# Fitting an antibody to a DUF190 protein

The antibody covers two helical stretches and their neighboring loops on a DUF190 domain-containing protein from Actinomycetes. All complexes here are models, and all outcomes are predictions rather than measurements.

Target: MRPTGPALRVTIFIGENDTWHHKPLHSEIVHRAHAAGLAGASVFRGIEGFGASSLIHTSRLLSLSEDLPVAVVIVDTEERVRAFLPQLDELVAEGLVILDDCEVVRYVGRGPKEPR

Starting antibody Fv: VH: EVQLVESGGGLVKPGGSLRLSCAASGFTFGSYDMHWVRQTPEKRLEWVATISREGTWTYFPDSVKGRFTISRDNAKNSLYLQMNSLRAEDTAVYYCARLGPIPKSDRPEYEAVWGQGTTVTVSS VL: DIVMTQTPLSLSVTPGQPASISCKSSQRLSDDDSNTFLNWYLQKPGQSPQLLIYYLSNRASGVPDRFSGSGSGTDFTLKISRVEAEDVGVYYCMQSLLAPYTFGGGTKVEIK

Predicted complex (target, then binder):
């Protein structure tokens, strides 16, 4: 599946150390997106920020790696993104999930040649 | 005790409209996505609508898209299904459902809570 | 939509004997080490559907251990090791990976 043209981008802002049943939450989102056959999912690590907890995480302390913000980004057709949203409602109890309209100009790679 | 109670079913002619309600109690309603699932006279189960816990998005299969609308009022612990342009194939028992994980620290758990259903009959 | 196909359509079982119900999906319901989004419901006569098994093999609260779920890829099985009179009803598999969630056609289990 190659989602060129009109698409949706979903961005999920959560903490690096957030978990879902003892697994990293960002990893569970990626694995569910992969199981669903979405075009891809990427995790980006923030270097500083605060979220729903209102705690500021900085490099000021020796324990600098705790709960930095991450963003998980998924881009696919509107139909496929919307079919996946219930998974995100299950997984993301605290955090921010946003949708943006976008246009995929190019999607090329060595992904699977046939549906699994 | 978690309860879901549907109402608003009845007999309606093809092309008509009907609004179903679901009253929820025993849990924090606004923390859960909610669903409508129907069971046809042939006993097939068909998922027909989902609404997110904040009401910010909805999902419908193609069979009802454009004819059904789902809404919720979290202040009243109520879920609604507006059904327009009804067809004979919409005849079913309609269930209000909460589907989702149960909080537990050591493994994923999932819960399904269904109401008793309300009957919709579409016939001339 | 993900199509779910159940076999058999009905099953008549002598009390105390095992029973097995097959469910096939039109696509995979998992990847490596993730949950498998295949669930099983029982609808007893006159009742609403009730959850038996979630995420392939996990028994819902209060479900006896004679019920077990298994499978991989697109092929899934519900087994009842010793059927009891209270187990009569219609069994449905259901995928919860992608909306619209979809059900198998059902398997009626009765005691002979």
């Amino acid at each position: 599946m190659r989602p060129t043209g009109p698409a949706l981008r979903v961005t999920i802002f959560i903490g690096e150390n957030d978990t879902w049943h003892h697994k990293p939450l960002h990893s569970e989102i990626v694995h569910r997106a992969h199981a669903a056959g979405l075009a891809g999912a990427s995790v980006f690590r923030g270097i500083e920020g605060f979220g729903a907890s209102s705690l500021i995480h900085t490099s000021r302390l020796l324990s600098l790696s705790e709960d930095l913000p991450v963003a998980v980004v998924i881009v696919d057709t509107e139909e496929r993104v919307r079919a996946f949203l219930p998974q995100l409602d299950e997984l993301v109890a605290e955090g921010l999930v946003i949708l943006d309209d976008c246009e995929v100009v190019r999607y090329v790679g060595r992904g699977p040649k046939e549906p699994r | 005790e978690v309860q879901l109670v549907e109402s608003g079913g009845g007999l309606v002619k093809p092309g008509g409209s009907l609004r179903l309600s679901c009253a929820a109690s025993g849990f924090t309603f606004g923390s859960y996505d909610m669903h409508w699932v129907r069971q046809t006279p042939e006993k097939r189960l068909e998922w027909v609508a989902t609404i997110s816990r904040e009401g910010t998005w909805t999902y419908f299969p193609d069979s009802v898209k454009g004819r059904f609308t789902i809404s919720r009022d979290n202040a009243k612990n109520s879920l609604y299904l507006q059904m327009n342009s009804l067809r004979a194939e919409d005849t079913a028992v309609y269930y209000c459902a909460r589907l989702g994980p149960i909080p537990k620290s050591d493994r994923p758990e999932y819960e399904a809570v269904w109401g008793q259903g309300t009957t919709v009959t579409v016939s001339s | 939509d993900i199509v779910m196909t159940q076999t058999p359509l009905s099953l008549s079982v002598t009390p105390g004997q095992p029973a097995s119900i097959s469910c096939k999906s039109s696509q995979r319901l998992s990847d490596d080490d993730s949950n498998t989004f295949l669930n099983w419901y029982l609808q007893k006569p006159g009742q609403s559907p009730q959850l038996l098994i979630y995420y392939l093999s996990n028994r819902a609260s209060g479900v006896p251990d004679r019920f077990s779920g298994s499978g991989s890829g697109t092929d899934f099985t519900l087994k009842i090791s010793r059927v009891e009179a209270e187990d009569v009803g219609v069994y449905y598999c259901m995928q919860s990976l992608l909306a619209p969630y979809t059900f198998g056609g059902g398997t009626k289990v009765e005691i002979k």

Numbering is sequential along each chain. The binding loops are H1 to H3 on the heavy chain and L1 to L3 on the light chain. Each round is compared with the parent sequence, the best design so far.

## Heavy-chain serine 52 to alanine and arginine 107 to lysine; light-chain asparagine 35 to aspartate

What do these H2, H3 and L1 substitutions do?

Predicted binding is stronger, and all are kept. Light-chain Ser34 now rests against target His31. Yet heavy-chain position 107 loses its backbone hydrogen bond to target His21, and light-chain Asp35 sits near the like-charged target Glu28, so the contacts leave the gain largely unexplained.

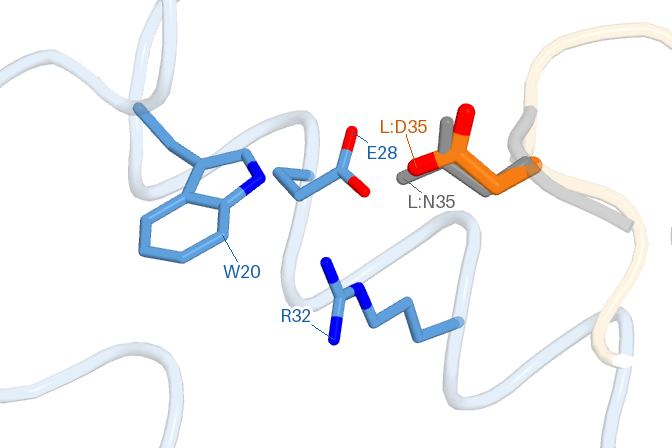
Light-chain asparagine 35 (gray) to aspartate (orange), with target Trp20, Glu28 and Arg32 (blue). In every panel, a dashed line is a polar contact in that particular model; a bond that most other predictions lack is treated as absent in the text.

## Heavy-chain arginine 53 to phenylalanine; light-chain leucine 97 to serine and tyrosine 101 to isoleucine

How do these H2 and L3 changes fare?

The variant is far inferior by the score and is dropped. It cannot be placed reliably. In the parent sequence, heavy-chain Arg53 hydrogen-bonds to the target backbone and light-chain Leu97 covers target Ala35 and Ala36, roles their replacements may not fill.

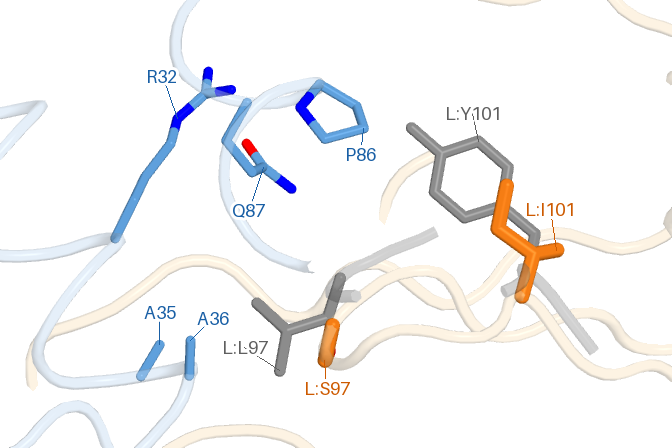
Light-chain leucine 97 to serine and tyrosine 101 to isoleucine, overlaid on the earlier pose near target Ala35, Ala36 and Pro86.

## Heavy-chain tryptophan 57 to phenylalanine; light-chain serine 30 to proline and aspartate 33 to valine

What follows from altering H2 and L1 this way?

Predicted binding is much weaker, so the parent sequence stays. There, heavy-chain Trp57 lies against target Leu85, Pro86 and Asp89, and light-chain Asp33 against target His31. Proline might distort L1, but the variant's model is too uncertain to show a cause.

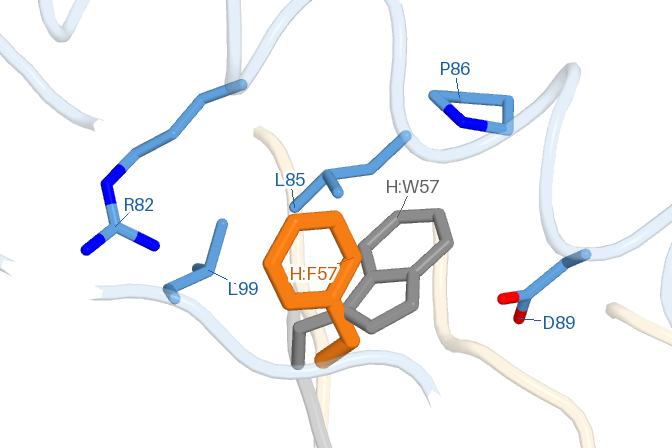
Heavy-chain tryptophan 57 to phenylalanine, overlaid on the earlier pose near target Leu85, Pro86 and Asp89.

## Heavy-chain aspartate 33 to glycine and proline 101 to glutamate; light-chain serine 30 to glycine

What if an acid moves from H1 to H3 while L1 gains a glycine?

The predicted effect is positive, and the substitutions carry forward. Where proline only packed, heavy-chain Glu101 hydrogen-bonds to target Trp20 and His21 and forms a salt bridge with target Arg32, despite the nearby target Glu90.

Removing heavy-chain Asp33 probably relieves repulsion from target Asp89, which now pairs with heavy-chain Arg53. Light-chain position 30 still only grazes target Ala35, while light-chain Asp31 loses target His31.

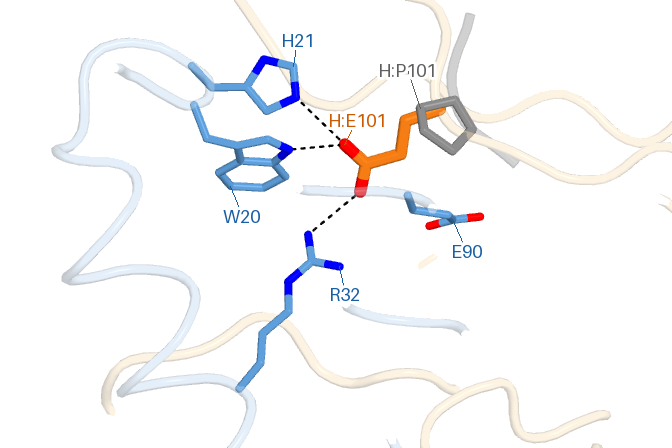
Heavy-chain proline 101 to glutamate, with target Trp20, His21, Arg32 and Glu90.

## Heavy-chain glycine 33 to leucine and glutamate 101 to aspartate; light-chain alanine 99 to valine

Does resizing these H1, H3 and L3 residues help?

Predicted binding is weaker, and nothing is kept. Heavy-chain Asp101 retains the salt bridge but seems too short to hydrogen-bond with target Trp20 and His21. Heavy-chain Leu33 adds packing against target Pro86 and Asp89, and light-chain Val99 keeps alanine's contacts.

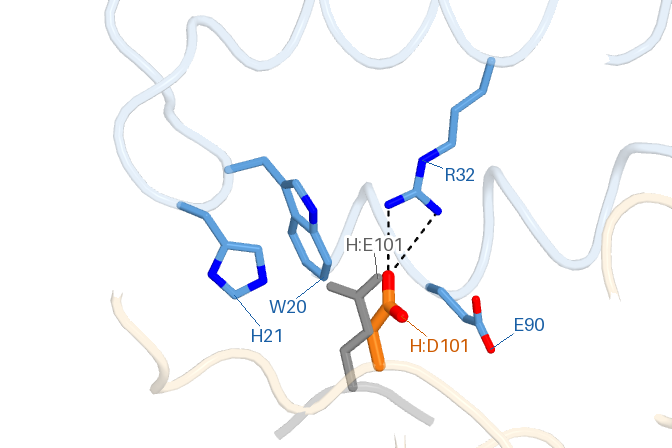
Heavy-chain glutamate 101 to aspartate, with target Trp20, His21 and Arg32.

## Light-chain aspartate 31 to glycine, phenylalanine 37 to histidine and tyrosine 101 to histidine

How does this L1 and L3 variant compare?

It is inferior by the score and is set aside. Light-chain Gly31 loses the hydrogen bond to target His34, and light-chain His37 only brushes target Arg32, where phenylalanine packed. Light-chain Ser96 also loses its backbone bond to target Gln87, suggesting a generally looser fit.

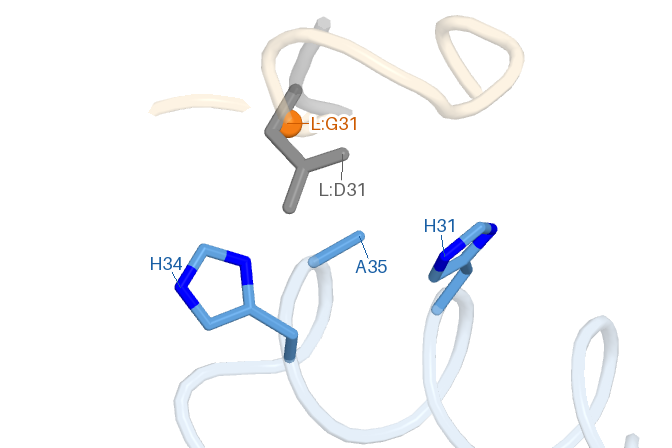
Light-chain aspartate 31 to glycine, with target His31, His34 and Ala35.

## Heavy-chain glutamate 54 to alanine and tryptophan 57 to phenylalanine; light-chain aspartate 31 to tyrosine

What comes of this round in H2 and L1?

The variant is superior by the score and becomes the parent sequence. Light-chain Tyr31 lies against target His34 and Ala35, a surface that may suit a ring, while light-chain Asp33 takes over the hydrogen bond to that histidine. Heavy-chain position 54 has no lasting contact before or after. Heavy-chain Phe57 preserves tryptophan's packing, hinting that its earlier setback involved the accompanying L1 substitutions.

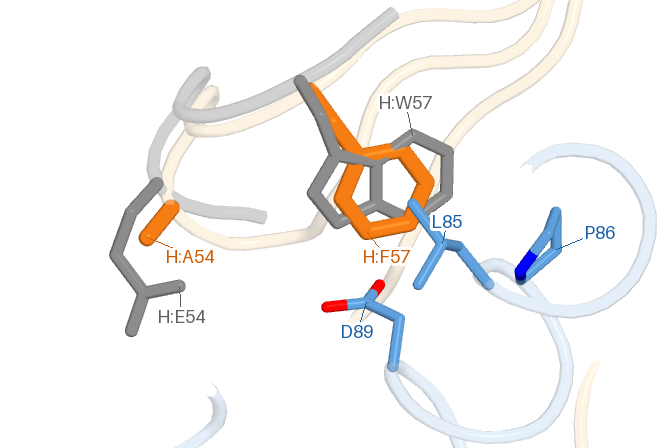
Heavy-chain tryptophan 57 to phenylalanine and glutamate 54 to alanine, with target Leu85, Pro86 and Asp89.

## Heavy-chain alanine 52 to threonine and proline 108 to isoleucine; light-chain tyrosine 31 to aspartate

What if branched residues enter H2 and H3 while L1 regains an aspartate?

The predicted effect is strongly negative, and the parent sequence stands. Both new heavy-chain residues keep their partners, but heavy-chain Phe57 loses target Pro86 and Asp89, perhaps crowded by threonine. Light-chain Asp31 regains its bond to target His34 as light-chain Asp33 loses its own.

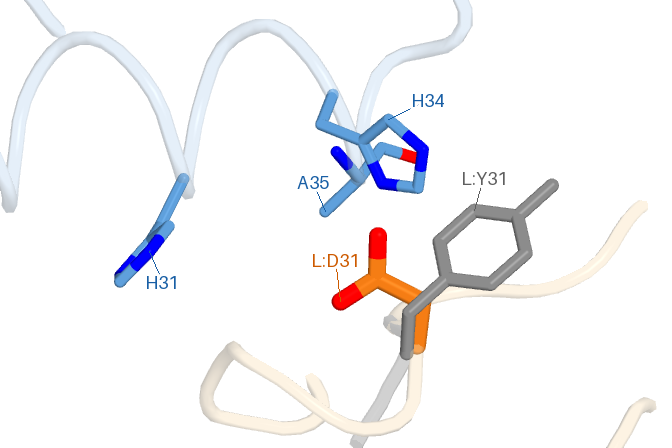
Light-chain tyrosine 31 to aspartate, with target His34 and Ala35.

## Heavy-chain tyrosine 59 to leucine; light-chain alanine 99 to threonine and tyrosine 101 to valine

Which way do these H2 and L3 substitutions move the prediction?

Predicted binding is far weaker, so they are discarded. Heavy-chain Leu59 trades target Ala83 for Pro86, light-chain Val101 loses a faint contact with that proline, and light-chain Ser96 loses its bond to target Gln87. Light-chain Thr99 keeps alanine's contacts. The tyrosines may help hold the loops in place.

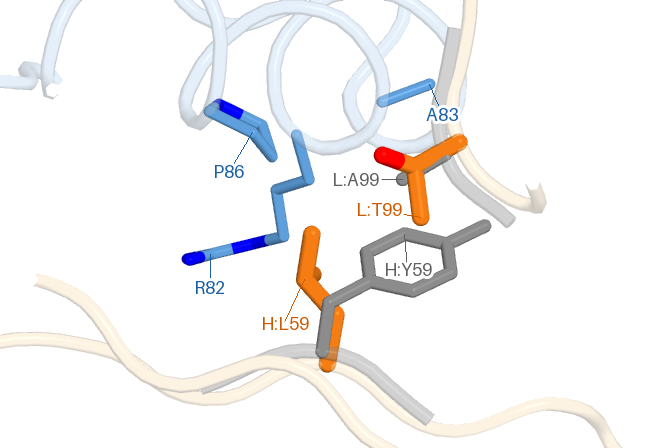
Heavy-chain tyrosine 59 to leucine and light-chain alanine 99 to threonine, with target Arg82, Ala83 and Pro86.

## Heavy-chain alanine 52 to serine and phenylalanine 57 to glutamate; light-chain serine 96 to threonine

How do these polar residues fare in H2 and L3?

Far inferior by the score, the variant is dropped. Heavy-chain Glu57 loses all of phenylalanine's packing, plausibly because an acid suits neither the target's nonpolar Leu85 and Pro86 nor its acidic Asp89. Heavy-chain Tyr59 shifts onto that nonpolar pair, while the other substituted positions keep their contacts.

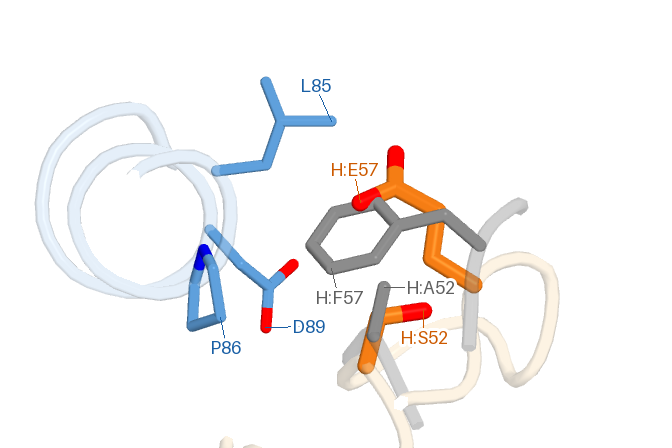
Heavy-chain phenylalanine 57 to glutamate and alanine 52 to serine, with target Leu85, Pro86 and Asp89.

## Heavy-chain glutamate 101 to arginine; light-chain glycine 30 to arginine and leucine 98 to glutamine

What do arginines in H3 and L1 and an amide in L3 bring?

The predicted effect is sharply negative, and none is kept. No dependable model emerges. Heavy-chain Arg101 might repel target Arg32, and glutamine may be too polar to replace light-chain Leu98 against target Ala36, Ala83 and Phe84.

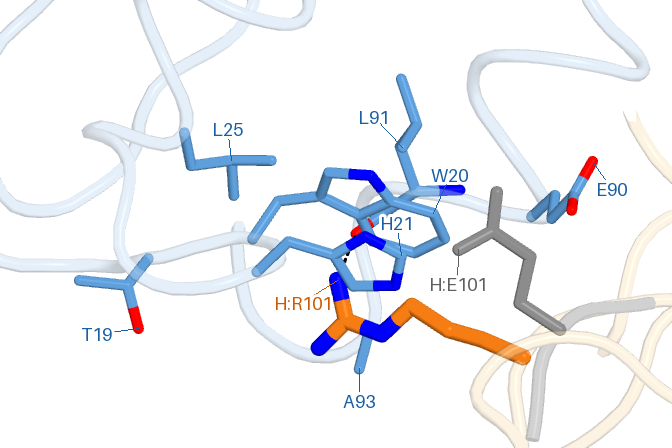
Heavy-chain glutamate 101 to arginine, overlaid on the earlier pose near target Trp20, His21 and Glu90.

## Heavy-chain glycine 33 to lysine and alanine 52 to asparagine; light-chain tyrosine 31 to isoleucine

What results from these H1, H2 and L1 substitutions?

Predicted binding is much weaker, leaving the parent sequence unchanged. Larger heavy-chain residues may crowd target Asp89 despite lysine's complementary charge, and isoleucine removes the ring beside target His34. The variant's placement is too uncertain to confirm either cause.

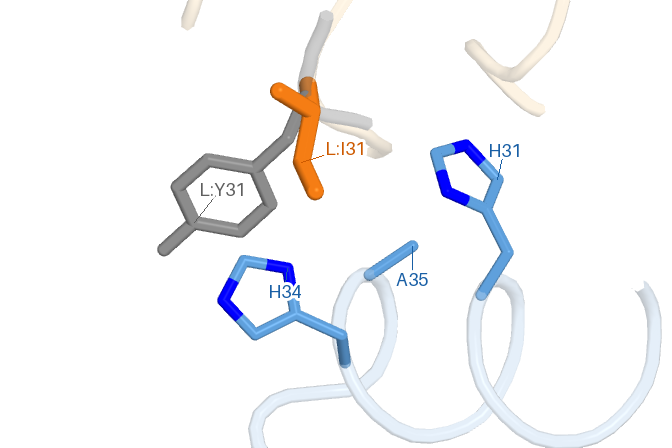
Light-chain tyrosine 31 to isoleucine, overlaid on the earlier pose near target His34 and Ala35.

## Heavy-chain tyrosine 59 to threonine; light-chain serine 34 to arginine and leucine 97 to glutamine

Does this H2, L1 and L3 combination help?

It is far inferior by the score and is not adopted. Light-chain Arg34 gains a salt bridge with target Glu28 but approaches the positive target Lys23, and light-chain Gln97 swaps packing on target Ala35 for a hydrogen bond. Losses may outweigh these new bonds: heavy-chain Thr59 only skims the target, and light-chain Asp33 loses its bonds to target His31 and His34.

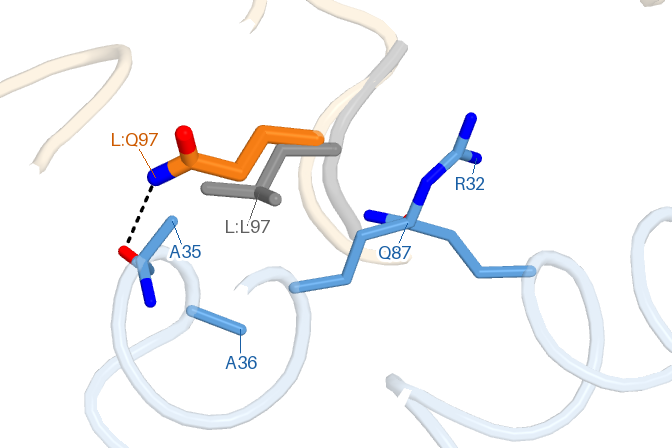
Light-chain leucine 97 to glutamine, with target Ala35, Ala36 and Gln87.

## Heavy-chain glutamate 101 to leucine and aspartate 106 to glycine; light-chain aspartate 33 to valine

What happens when H3 and L1 shed these acids?

The predicted effect is negative, so the acids stay. Heavy-chain Leu101 packs against target Trp20 and His21 but cannot make glutamate's side-chain bonds. Heavy-chain Gly106 loses the hydrogen bond to target His22, and light-chain Val33 leaves target His31 and His34. Any of these losses could contribute.

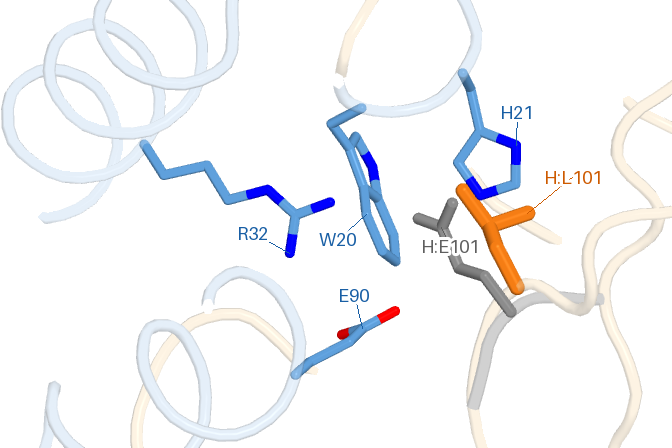
Heavy-chain glutamate 101 to leucine, with target Trp20, His21 and Arg32.

## Heavy-chain glutamate 101 to leucine and lysine 107 to glycine; light-chain tyrosine 31 to aspartate

How does the same leucine fare with different H3 and L1 companions?

Predicted binding is weaker, and the parent sequence remains. The salt bridge to target Arg32 is again missing, a plausible shared cause. Heavy-chain position 107 has little contact to lose, and light-chain Asp31 replaces light-chain Asp33 in bonding to target His34.

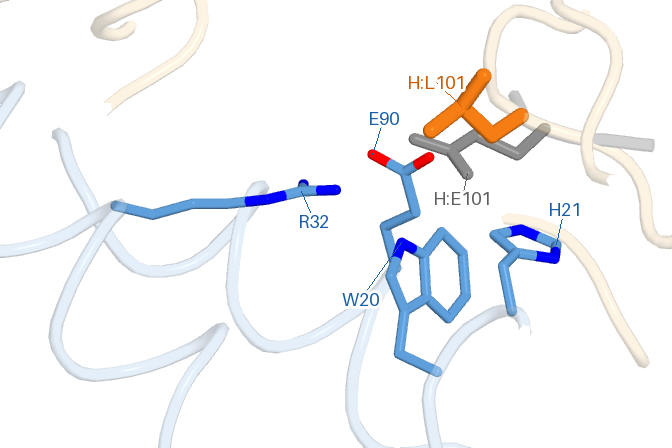
Heavy-chain glutamate 101 to leucine, with target Trp20, His21, Arg32 and Glu90.

## What the predictions favor

The best design comes from the seventh round. It carries heavy-chain Gly33, Ala52, Ala54, Phe57, Glu101 and Lys107, with light-chain Gly30, Tyr31 and Asp35. It is far superior to the start by the score, and its interface is modeled with moderate confidence.

Final antibody Fv: VH: EVQLVESGGGLVKPGGSLRLSCAASGFTFGSYGMHWVRQTPEKRLEWVATIARAGTFTYFPDSVKGRFTISRDNAKNSLYLQMNSLRAEDTAVYYCARLGEIPKSDKPEYEAVWGQGTTVTVSS VL: DIVMTQTPLSLSVTPGQPASISCKSSQRLGYDDSDTFLNWYLQKPGQSPQLLIYYLSNRASGVPDRFSGSGSGTDFTLKISRVEAEDVGVYYCMQSLLAPYTFGGGTKVEIK

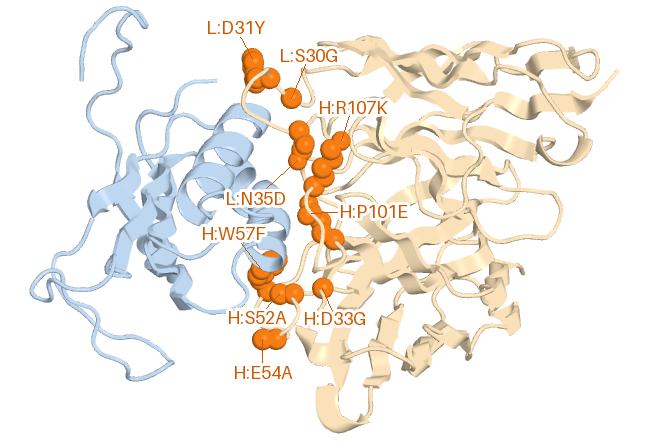
The final complex, with the target pale blue, the binder pale orange and side chains changed from the start as orange spheres.

Because substitutions come in groups, individual preferences are inferences. Along the target's Arg82 to Glu90 stretch, the predictions favor aromatic rings at heavy-chain 57 and 59, small residues at heavy-chain 33 and 52, and heavy-chain Arg53 to pair with target Asp89. Light-chain Leu97 and Leu98 cover the nonpolar patch around target Ala36, while the L3 backbone bonds to target Ala83 and Gln87.

Beside target Trp20, His21 and Arg32, they favor a long acid at heavy-chain 101. Along target His31 to Ala35, they favor light-chain Tyr31 and Asp33. They disfavor shortening, neutralizing or reversing the charge of heavy-chain Glu101, adding bulk or acid beside target Asp89, and trading nonpolar packing for polar side chains.